Designing an antibody Fv against a Bacteroides DUF1573 domain-containing protein

The surface this antibody covers is a stretch of strands and adjoining loops on a DUF1573 domain-containing protein from Bacteroides. It mixes charged and polar side chains with a proline, an isoleucine and a pair of neighboring cysteines.

Target: MKKISFFALFMLLSLGIEAQVKVVSPHPDIKVKFLRCIESGGNAVIEFTVNNLSNQDKEFNLSSCCGYSTSYDDEGNLYEDANIQISDRIGPAISIVFPSNIPVKCKLHIEKISQYATEFSKATLGLLLRGEYKSIEFFNIPIVRD

Starting Fv: VH: EVQLQQSGPELVKPGASVKMSCKASGYTFTSYTMHWVKQKPGQGLEWIGYIVPYFDYSKYNEKFKGKATLTSDKSSSTAYMELSSLTSEDSAVYYCARESPLDYWGQGTLVTVSA VL: DIVMTQSPATLSVTPGDRVSLSCRASQSISTFLHWYRQKSHESPRLLIKYASQSASGIPSRFSGSGSGSDFTLSINSVEPEDVGVYYCQNAFTSPLTFGSGTKLEIK

Predicted structure:
């Protein structure tokens, strides 16, 4: 009976351990890009950009209230207490003008996460577009602890 | 210029209700969250909750659930707070304040509960 | 709930003094700490946001520092108009909570 070498097993585990973050943008004219997720003091902060790809400056509303931010960690814990931050404004819903083709840095603050969570299986927020809220969705977000 | 103009002082009896207003001007009312803060005479500040006017969605400090009700009227850019079942513990100045950080505050509404 | 503890409760000073006001959170709040001043018979006014950023129109003699659980508001040369009560506020985790305040008085 031949054993698999430690190096071959290590290489297989390394390839299987690294999950890629998936991002679902709410509309073809809106590009969402994940940057990082850092936990500090019991809150997780997901940093991302929102790029308005249209040829006109547009006002968008980002929302974490009202059922639009429902996130799950890798242990199945549910999180519904979150705030949006853009620049120095933080709250459950923020409207600003997104300039044409200039990415805007945004943050989603998810409160009181489990100390044992290593990733969010899913994290969401809403973006108001043409009178309808659409979801911004992130999948497989590793949580970097400070 | 951002302004938050609150309604005038209220003298009310125990057990009654009172509804106060906070009229916003100088900014787009539905683009900001409105907070409410209590201050008893000679005492500190206590957060009551907020309203998101676009959604007419309110979130409360657990201490004030059942005591305070937050509403708004988008057409008049006015936020409201109603206090129910008043007691002497409700005698205070009540502020509306925009967004966190709370960058603009109303002048306050004095509520006095007296038998 | 996050408890915000301010010290001292009262601070009596002479104009021109450099003073420091302490605020401690019962758990880490990162840099999500705001400072307000309330003059007698007035509404609170935002002074410092996010621990160290000056709010619009605030004199440069006011500065803030700290992160995590220990925060300081500094006034490098107190003026008579600085009399009032200073509040720190947790802006990290709901419910939002204020400290009990530090009253600044002129001798």
């Amino acid at each position: 009976m031949k054993k698999i070498s430690f190096f071959a097993l290590f290489m297989l585990l390394s390839l299987g351990i690294e999950a890629q973050v998936k991002v679902v943008s709410p509309h073809p004219d809106i590009k969402v890009k994940f940057l990082r997720c850092i936990e500090s003091g019991g809150n997780a902060v997901i940093e991302f950009t929102v790029n308005n790809l249209s040829n006109q400056d547009k006002e968008f509303n980002l929302s974490s209230c009202c059922g639009y931010s429902t996130s799950y960690d890798d242990e199945g814990n549910l999180y519904e207490d979150a705030n949006i931050q853009i620049s120095d404004r933080i709250g459950p819903a923020i409207s600003i003008v997104f300039p044409s083709n200039i990415p805007v840095k945004c943050k989603l603050h998810i409160e009181k996460i489990s100390q044992y969570a290593t990733e969010f299986s899913k994290a969401t927020l809403g973006l108001l577009l043409r009178g309808e809220y659409k979801s911004i969705e992130f999948f497989n977000i590793p949580i970097v602890r400070d | 210029e951002v302004q938050l103009q609150q309604s005038g002082p209220e003298l009310v009896k125990p057990g009654a209700s009172v509804k106060m207003s906070c009229k916003a001007s100088g900014y787009t009312f539905t683009s900001y969250t409105m907070h409410w803060v209590k201050q008893k005479p000679g005492q500190g500040l206590e957060w009551i909750g907020y309203i998101v006017p676009y959604f007419d969605y309110s979130k409360y400090n657990e201490k004030f659930k059942g005591k305070a009700t937050l509403t708004s009227d988008k057409s008049s850019s006015t936020a409201y707070m109603e206090l129910s079942s008043l007691t002497s513990e409700d005698s205070a100045v009540y502020y509306c304040a925009r967004e966190s950080p709370l960058d603009y505050w109303g002048q306050g509404t004095l509520v006095t509960v007296s038998a | 709930d996050i408890v915000m503890t301010q010290s001292p409760a009262t601070l009596s000073v002479t104009p021109g003094d450099r003073v420091s006001l302490s605020c401690r959170a019962s758990q880490s709040i990162s840099t999500f700490l705001h400072w307000y001043r309330q003059k007698s018979h007035e509404s609170p006014r935002l002074l410092i946001k996010y621990a160290s950023q000056s709010a619009s129109g605030i004199p440069s003699r006011f500065s803030g520092s700290g992160s995590g659980s220990d925060f300081t508001l500094s006034i490098n040369s107190v003026e008579p108009e600085d009399v009032g009560v200073y509040y720190c506020q947790n802006a990290f985790t709901s419910p939002l909570t204020f400290g009990s305040g530090t009253k600044l008085e002129i001798k």

All structures and outcomes here are computed predictions, and none has been measured. Binder residues are marked HC (heavy chain) or LC (light chain), and unmarked residues belong to the target. Numbering is sequential along each chain. Each variant is built on the reference, the best design so far, beginning with the starting Fv.

Q: HC V52, in CDR-H2, rests against P92 in a target loop. I need a binder at least as good as the reference. Does HC V52L clear that bar?

A: No, it is predicted to fall far short. The model finds no reliable placement for the variant, so contacts cannot explain the loss. Leucine is also hydrophobic, which suggests a problem of shape.

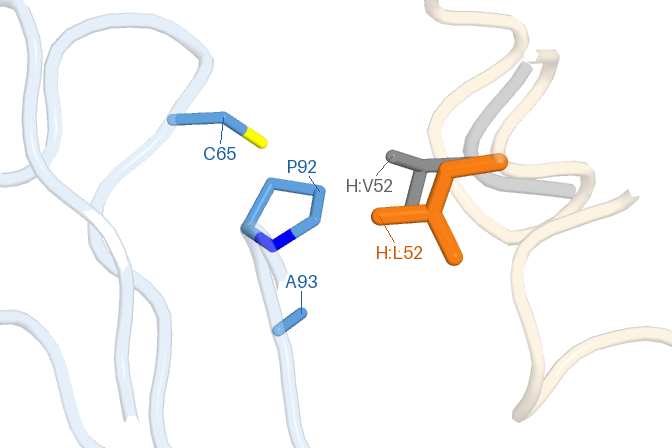
HC V52L is shown with the old side chain in gray, the new one in orange, and target C65, P92 and A93 in blue. Throughout, dashed lines are the polar contacts of just the one model drawn; the discussion ignores those that don't recur across predictions.

Q: HC F55, in CDR-H2, lies against S63, C65, C66, Y68 and A93. Is the effect of HC F55S on predicted affinity positive, negative, or null?

A: Negative. Serine only grazes C65 and C66. A small polar side chain probably cannot replace the ring's broad cover of this patch.

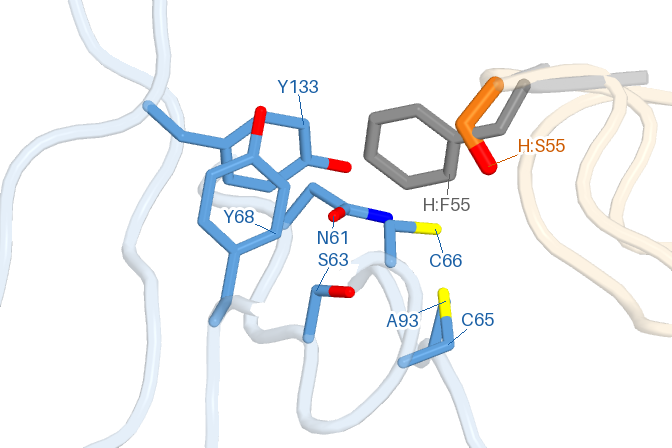
HC F55S is shown with target S63, C65, C66, Y68 and A93.

Q: LC T93, in CDR-L3, leans on K112 in a target loop. Is LC T93Y an improvement over the reference?

A: No, it is a large predicted step backward, with no dependable bound structure. Tyrosine may fit poorly in a space suited to a compact polar side chain.

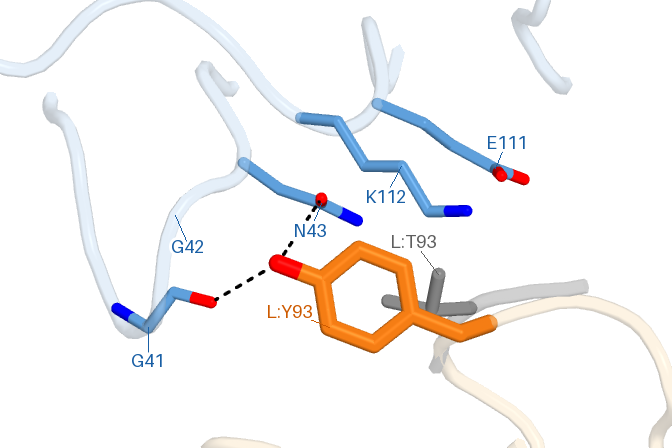
LC T93Y is shown near target N43, E111 and K112.

Q: HC T33 in CDR-H1 touches P92, HC Y57 in CDR-H2 covers C65 and C66, and HC S100 in CDR-H3 shares a backbone-to-backbone hydrogen bond with I90. Might a variant combining HC T33P, HC Y57M and HC S100A bind more poorly?

A: Yes, much poorer binding is expected. The modelled complex is too uncertain to interpret, and with three contact positions changed together, no single swap can be blamed.

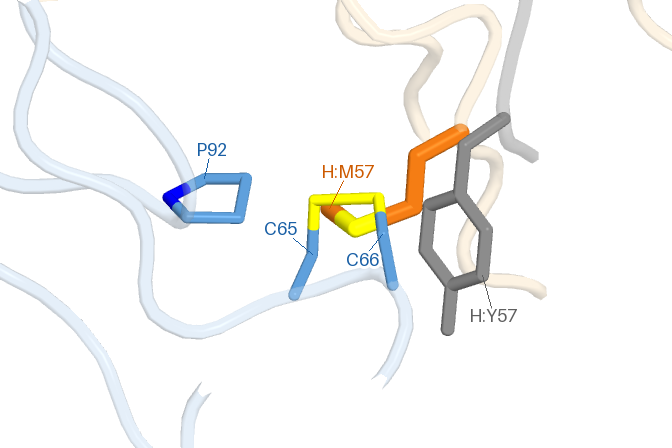
HC Y57M is shown near target C65, C66 and P92, with the variant laid onto the earlier design's pose.

Q: HC S100Y puts a ring on the residue whose backbone bonds to I90. Should it be considered a downgrade?

A: Yes, a predicted downgrade. Tyrosine lies against I90, but the backbone hydrogen bond disappears. The added packing apparently does not repay that loss.

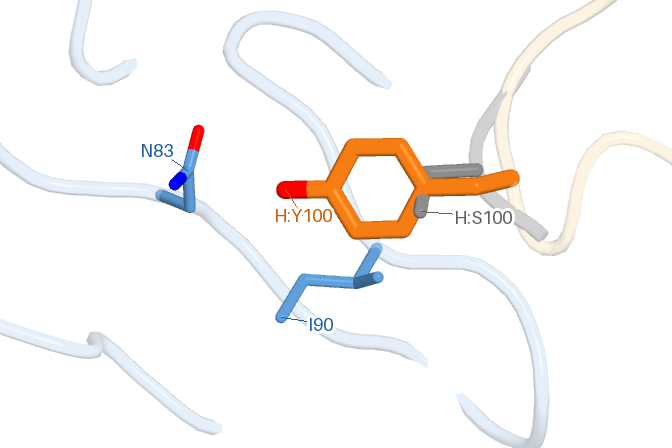
HC S100Y is shown with target N83 and I90.

Q: HC S100T keeps the hydroxyl and adds a methyl group at the same site beside I90. Is this variant at least as good as the reference?

A: No, it is predicted to fall short. Threonine retains the backbone bond and adds a side-chain hydrogen bond to the I90 backbone, so the contacts do not explain the result. Its branching may strain the loop.

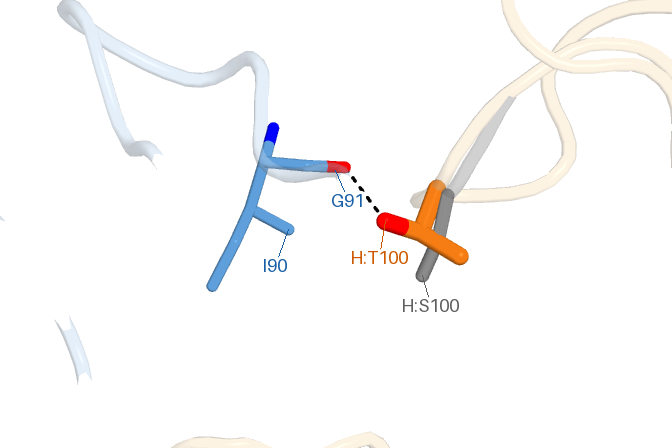
HC S100T is shown with target I90 and G91.

Q: LC S94, in CDR-L3, hydrogen bonds through its backbone to E111. Is the effect of LC S94I on computed affinity positive, negative, or null?

A: Negative. Isoleucine merely brushes E111 and K112, the hydrogen bond is gone, and LC T93 no longer leans on K112. A bulky nonpolar group probably displaces the loop from these charged residues.

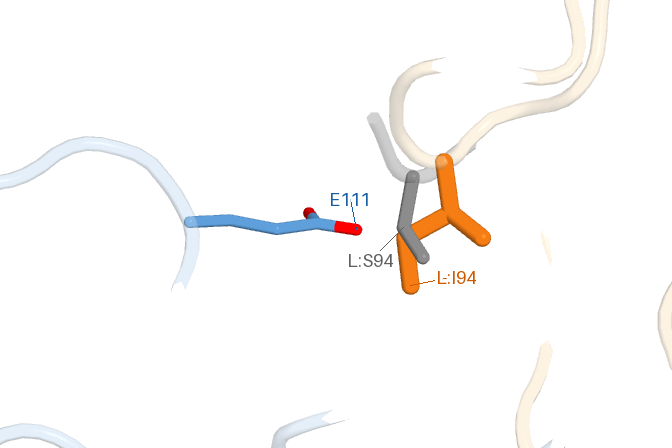
LC S94I is shown with target E111.

Q: HC Y50, in CDR-H2, sits against P92. Is HC Y50F, which removes only the hydroxyl, an improvement?

A: No, predicted binding is far worse, and no trustworthy pose emerges. The hydroxyl may help position the ring or satisfy polar neighbors, though the P92 contact alone does not show why.

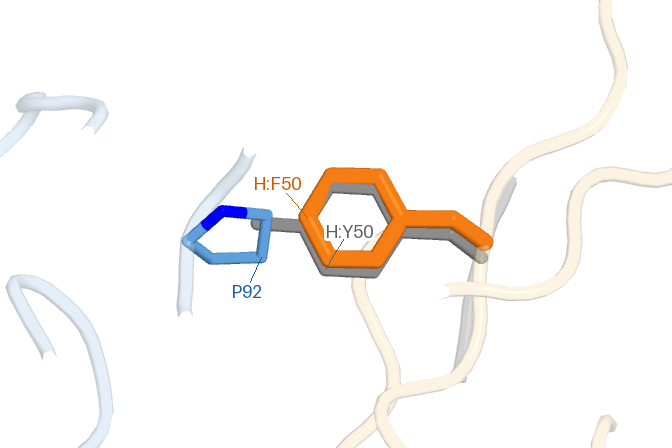
HC Y50F is shown with target P92.

Q: HC V52A trims the CDR-H2 valine that touches P92. Might this variant bind more poorly?

A: Yes, far poorer binding is expected, and its placement is unresolved. Alanine probably leaves P92 less well covered. Together with the leucine result, this suggests that both contact area and shape matter here.

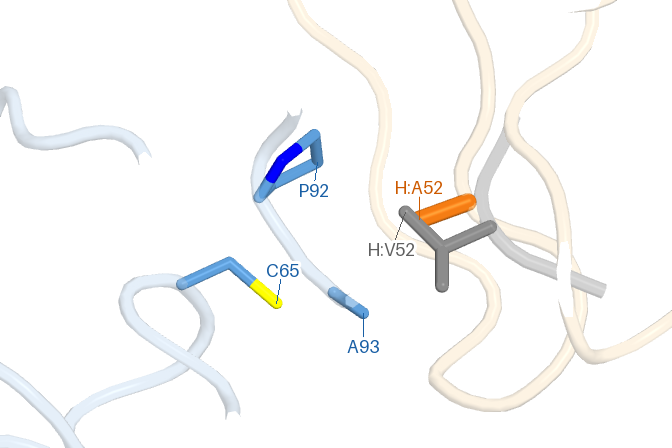
HC V52A is shown with target C65, P92 and A93.

Q: HC S31 in CDR-H1 hydrogen bonds through its backbone to R89. In CDR-H3, HC E99 forms a salt bridge with R89, while HC L102 has no consistent target contact. Should the combination of HC S31P, HC E99D and HC L102F be considered a downgrade?

A: Yes, the model rates it a downgrade. HC P31 touches N61 and directs its backbone bond there instead of to R89. HC D99 keeps the salt bridge, HC F102 finds no lasting contact, and HC Y54 gains one with Y133. A poorer fit around R89 is plausible, but the swaps' effects cannot be separated.

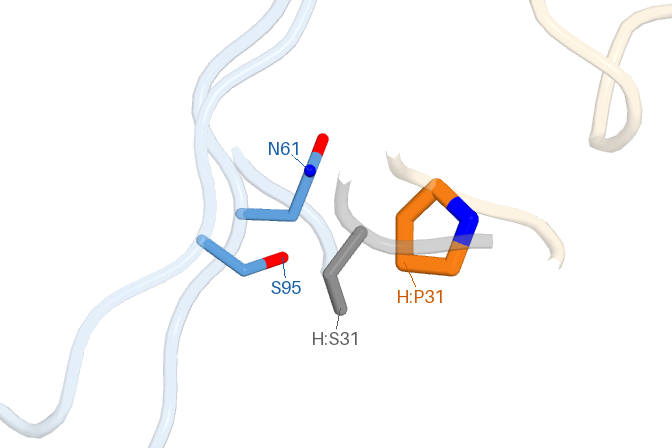
HC S31P is shown near target N61 and S95, with the old binder laid onto the new pose.

Q: LC F92, in CDR-L3, lies on G41 and N43, and its backbone hydrogen bonds to N43. I need to match or beat the reference. Does LC F92K manage that?

A: No, it is predicted to miss by a wide margin, leaving no credible complex to inspect. Flexible, charged lysine is probably a poor substitute for a flat ring on this surface.

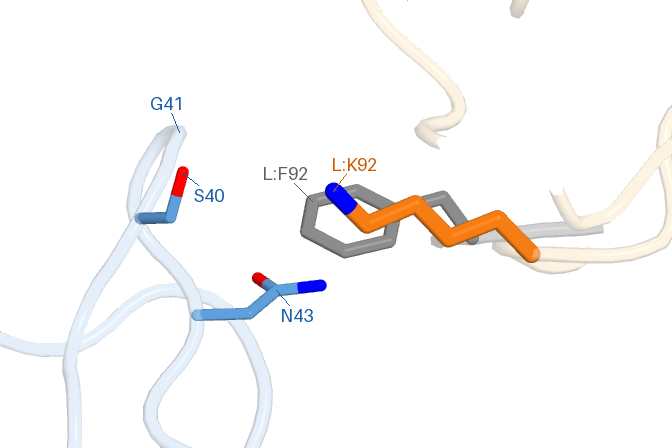
LC F92K is shown with target S40, G41 and N43.

Q: HC P101, in CDR-H3, makes only glancing contact with D88. Is the effect of HC P101Y on predicted affinity positive, negative, or null?

A: Positive, and this variant becomes the reference. Tyrosine itself only skims D88 and R89. However, HC S100 gains a side-chain hydrogen bond to the I90 backbone, while framework residue LC K49 loses its packing against D88. Removing proline's constraint may let the loop settle more favorably.

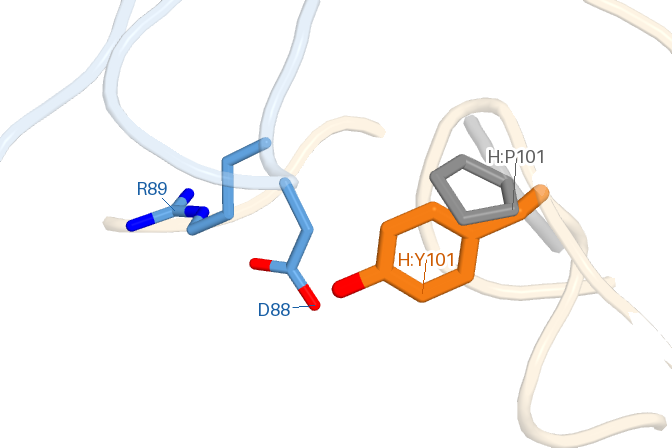
HC P101Y is shown with target D88 and R89.

Q: In this reference, LC T93 hydrogen bonds to N43 as well as touching K112. Is LC T93I an improvement?

A: No, it is a large step backward in predicted binding, and the pose is uncertain. Isoleucine keeps threonine's branching but lacks its hydroxyl. Since tyrosine also fares badly, the site seems to favor a hydroxyl on a small side chain.

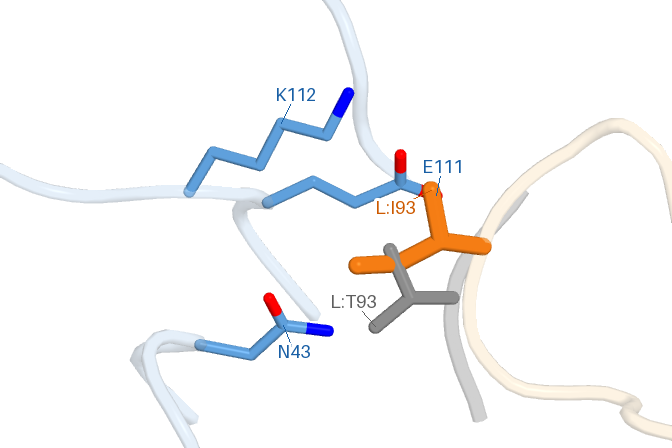
LC T93I is shown with target N43, E111 and K112.

Q: HC Y50H replaces the tyrosine against P92 with a smaller, polar ring. Might this variant bind more poorly?

A: Yes, much poorer binding is expected, with no reliable contacts to read. Neither histidine nor phenylalanine stands in for tyrosine, suggesting that ring size and hydroxyl matter together.

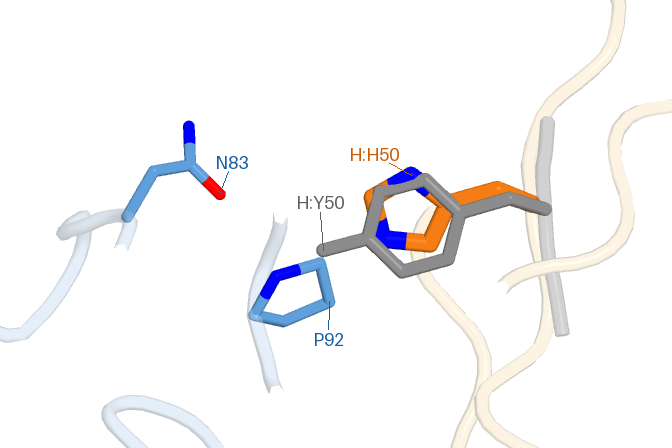
HC Y50H is shown with target N83 and P92.

Q: LC F32, in CDR-L1, rests on H109 in a target strand. We would like to know whether LC F32Y should be considered a downgrade.

A: No, it is a predicted upgrade and joins HC P101Y in the reference. Tyrosine keeps the H109 contact, reaches Q85 and hydrogen bonds to it. The likely benefit is a polar partner gained without giving up the ring. Elsewhere, LC S28 gains a hydrogen bond to S40, LC F92 trades contact with G41 for V45, and HC Y54 loses contact with L128.

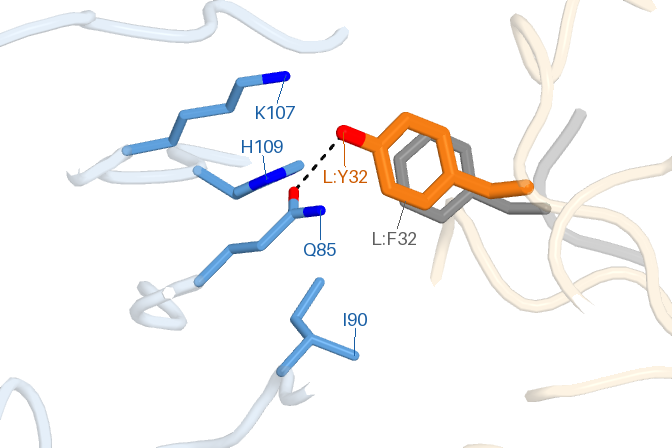
LC F32Y is shown with target Q85, I90, K107 and H109.

Q: HC V52 touches P92, HC Y101 now rests against D88, and LC Q53 in CDR-L2 has no persistent target contact. Is a variant combining HC V52Y, HC Y101S and LC Q53E at least as good as the reference?

A: Yes, it is predicted to surpass it, and all three swaps are kept. HC Y52 spans P92 and A93, while neither HC S101 nor LC E53 holds a stable target contact. HC E99 gains packing against R89, LC Y32 and LC Y50 both reach I90, and HC F55 loses A93. A flat ring at HC 52 may cover the target loop in a way leucine and alanine cannot, but no swap can be credited alone. Serine at HC 101 is consistent with the earlier gain coming from proline's removal.

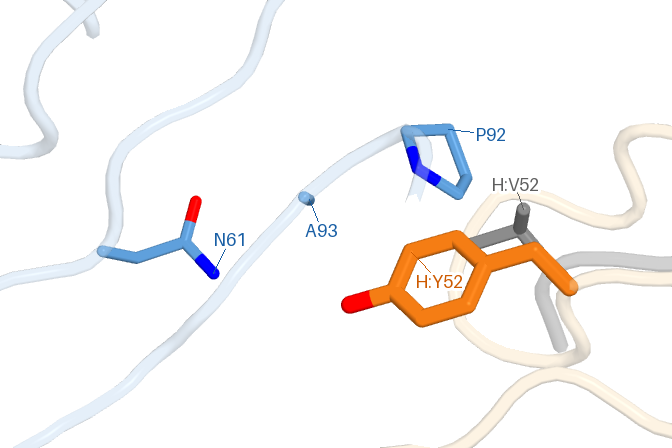
HC V52Y is shown with target N61, P92 and A93.

This last variant is the best overall and is predicted to bind far better than the starting Fv. Its net swaps are HC V52Y, HC P101S, LC F32Y and LC Q53E.

Final Fv: VH: EVQLQQSGPELVKPGASVKMSCKASGYTFTSYTMHWVKQKPGQGLEWIGYIYPYFDYSKYNEKFKGKATLTSDKSSSTAYMELSSLTSEDSAVYYCARESSLDYWGQGTLVTVSA VL: DIVMTQSPATLSVTPGDRVSLSCRASQSISTYLHWYRQKSHESPRLLIKYASESASGIPSRFSGSGSGSDFTLSINSVEPEDVGVYYCQNAFTSPLTFGSGTKLEIK

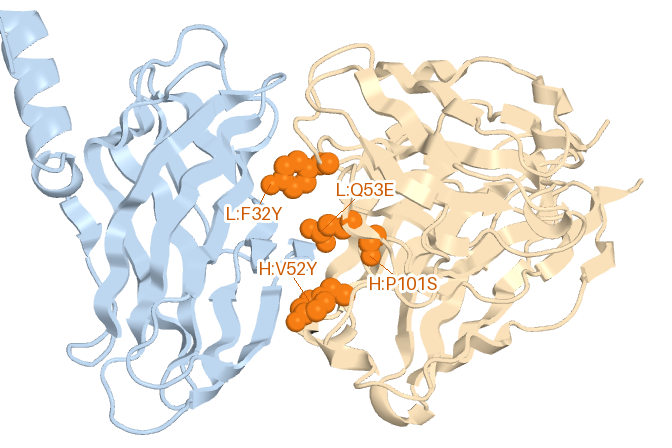
The final complex is shown with the target in pale blue, the binder in pale orange, and side chains that differ from the start as orange spheres.

The predictions favor aromatic cover over the target's loops: HC Y50 and HC Y52 around P92, and HC F55 and HC Y57 over C65 and C66. On the light chain, they favor a ring at LC 92 against N43 and V45, and tyrosine at LC 32, where it touches I90 and H109 and hydrogen bonds to Q85.

The modelled interface also relies on well-placed polar groups. Acidic HC E99 pairs with R89, basic LC K49 and the neighboring LC Y50 engage D88, and HC S100 bonds to the I90 backbone. The small hydroxyl side chains of LC T93 and LC S94 suit N43, E111 and K112. HC 101 appears to do better without proline.

The predictions argue against adding bulk at HC 100, LC 93 or LC 94, giving up the ring at HC 55 or LC 92, and placing leucine or alanine at HC 52. At HC 50, even phenylalanine and histidine are strongly disfavored as replacements for tyrosine.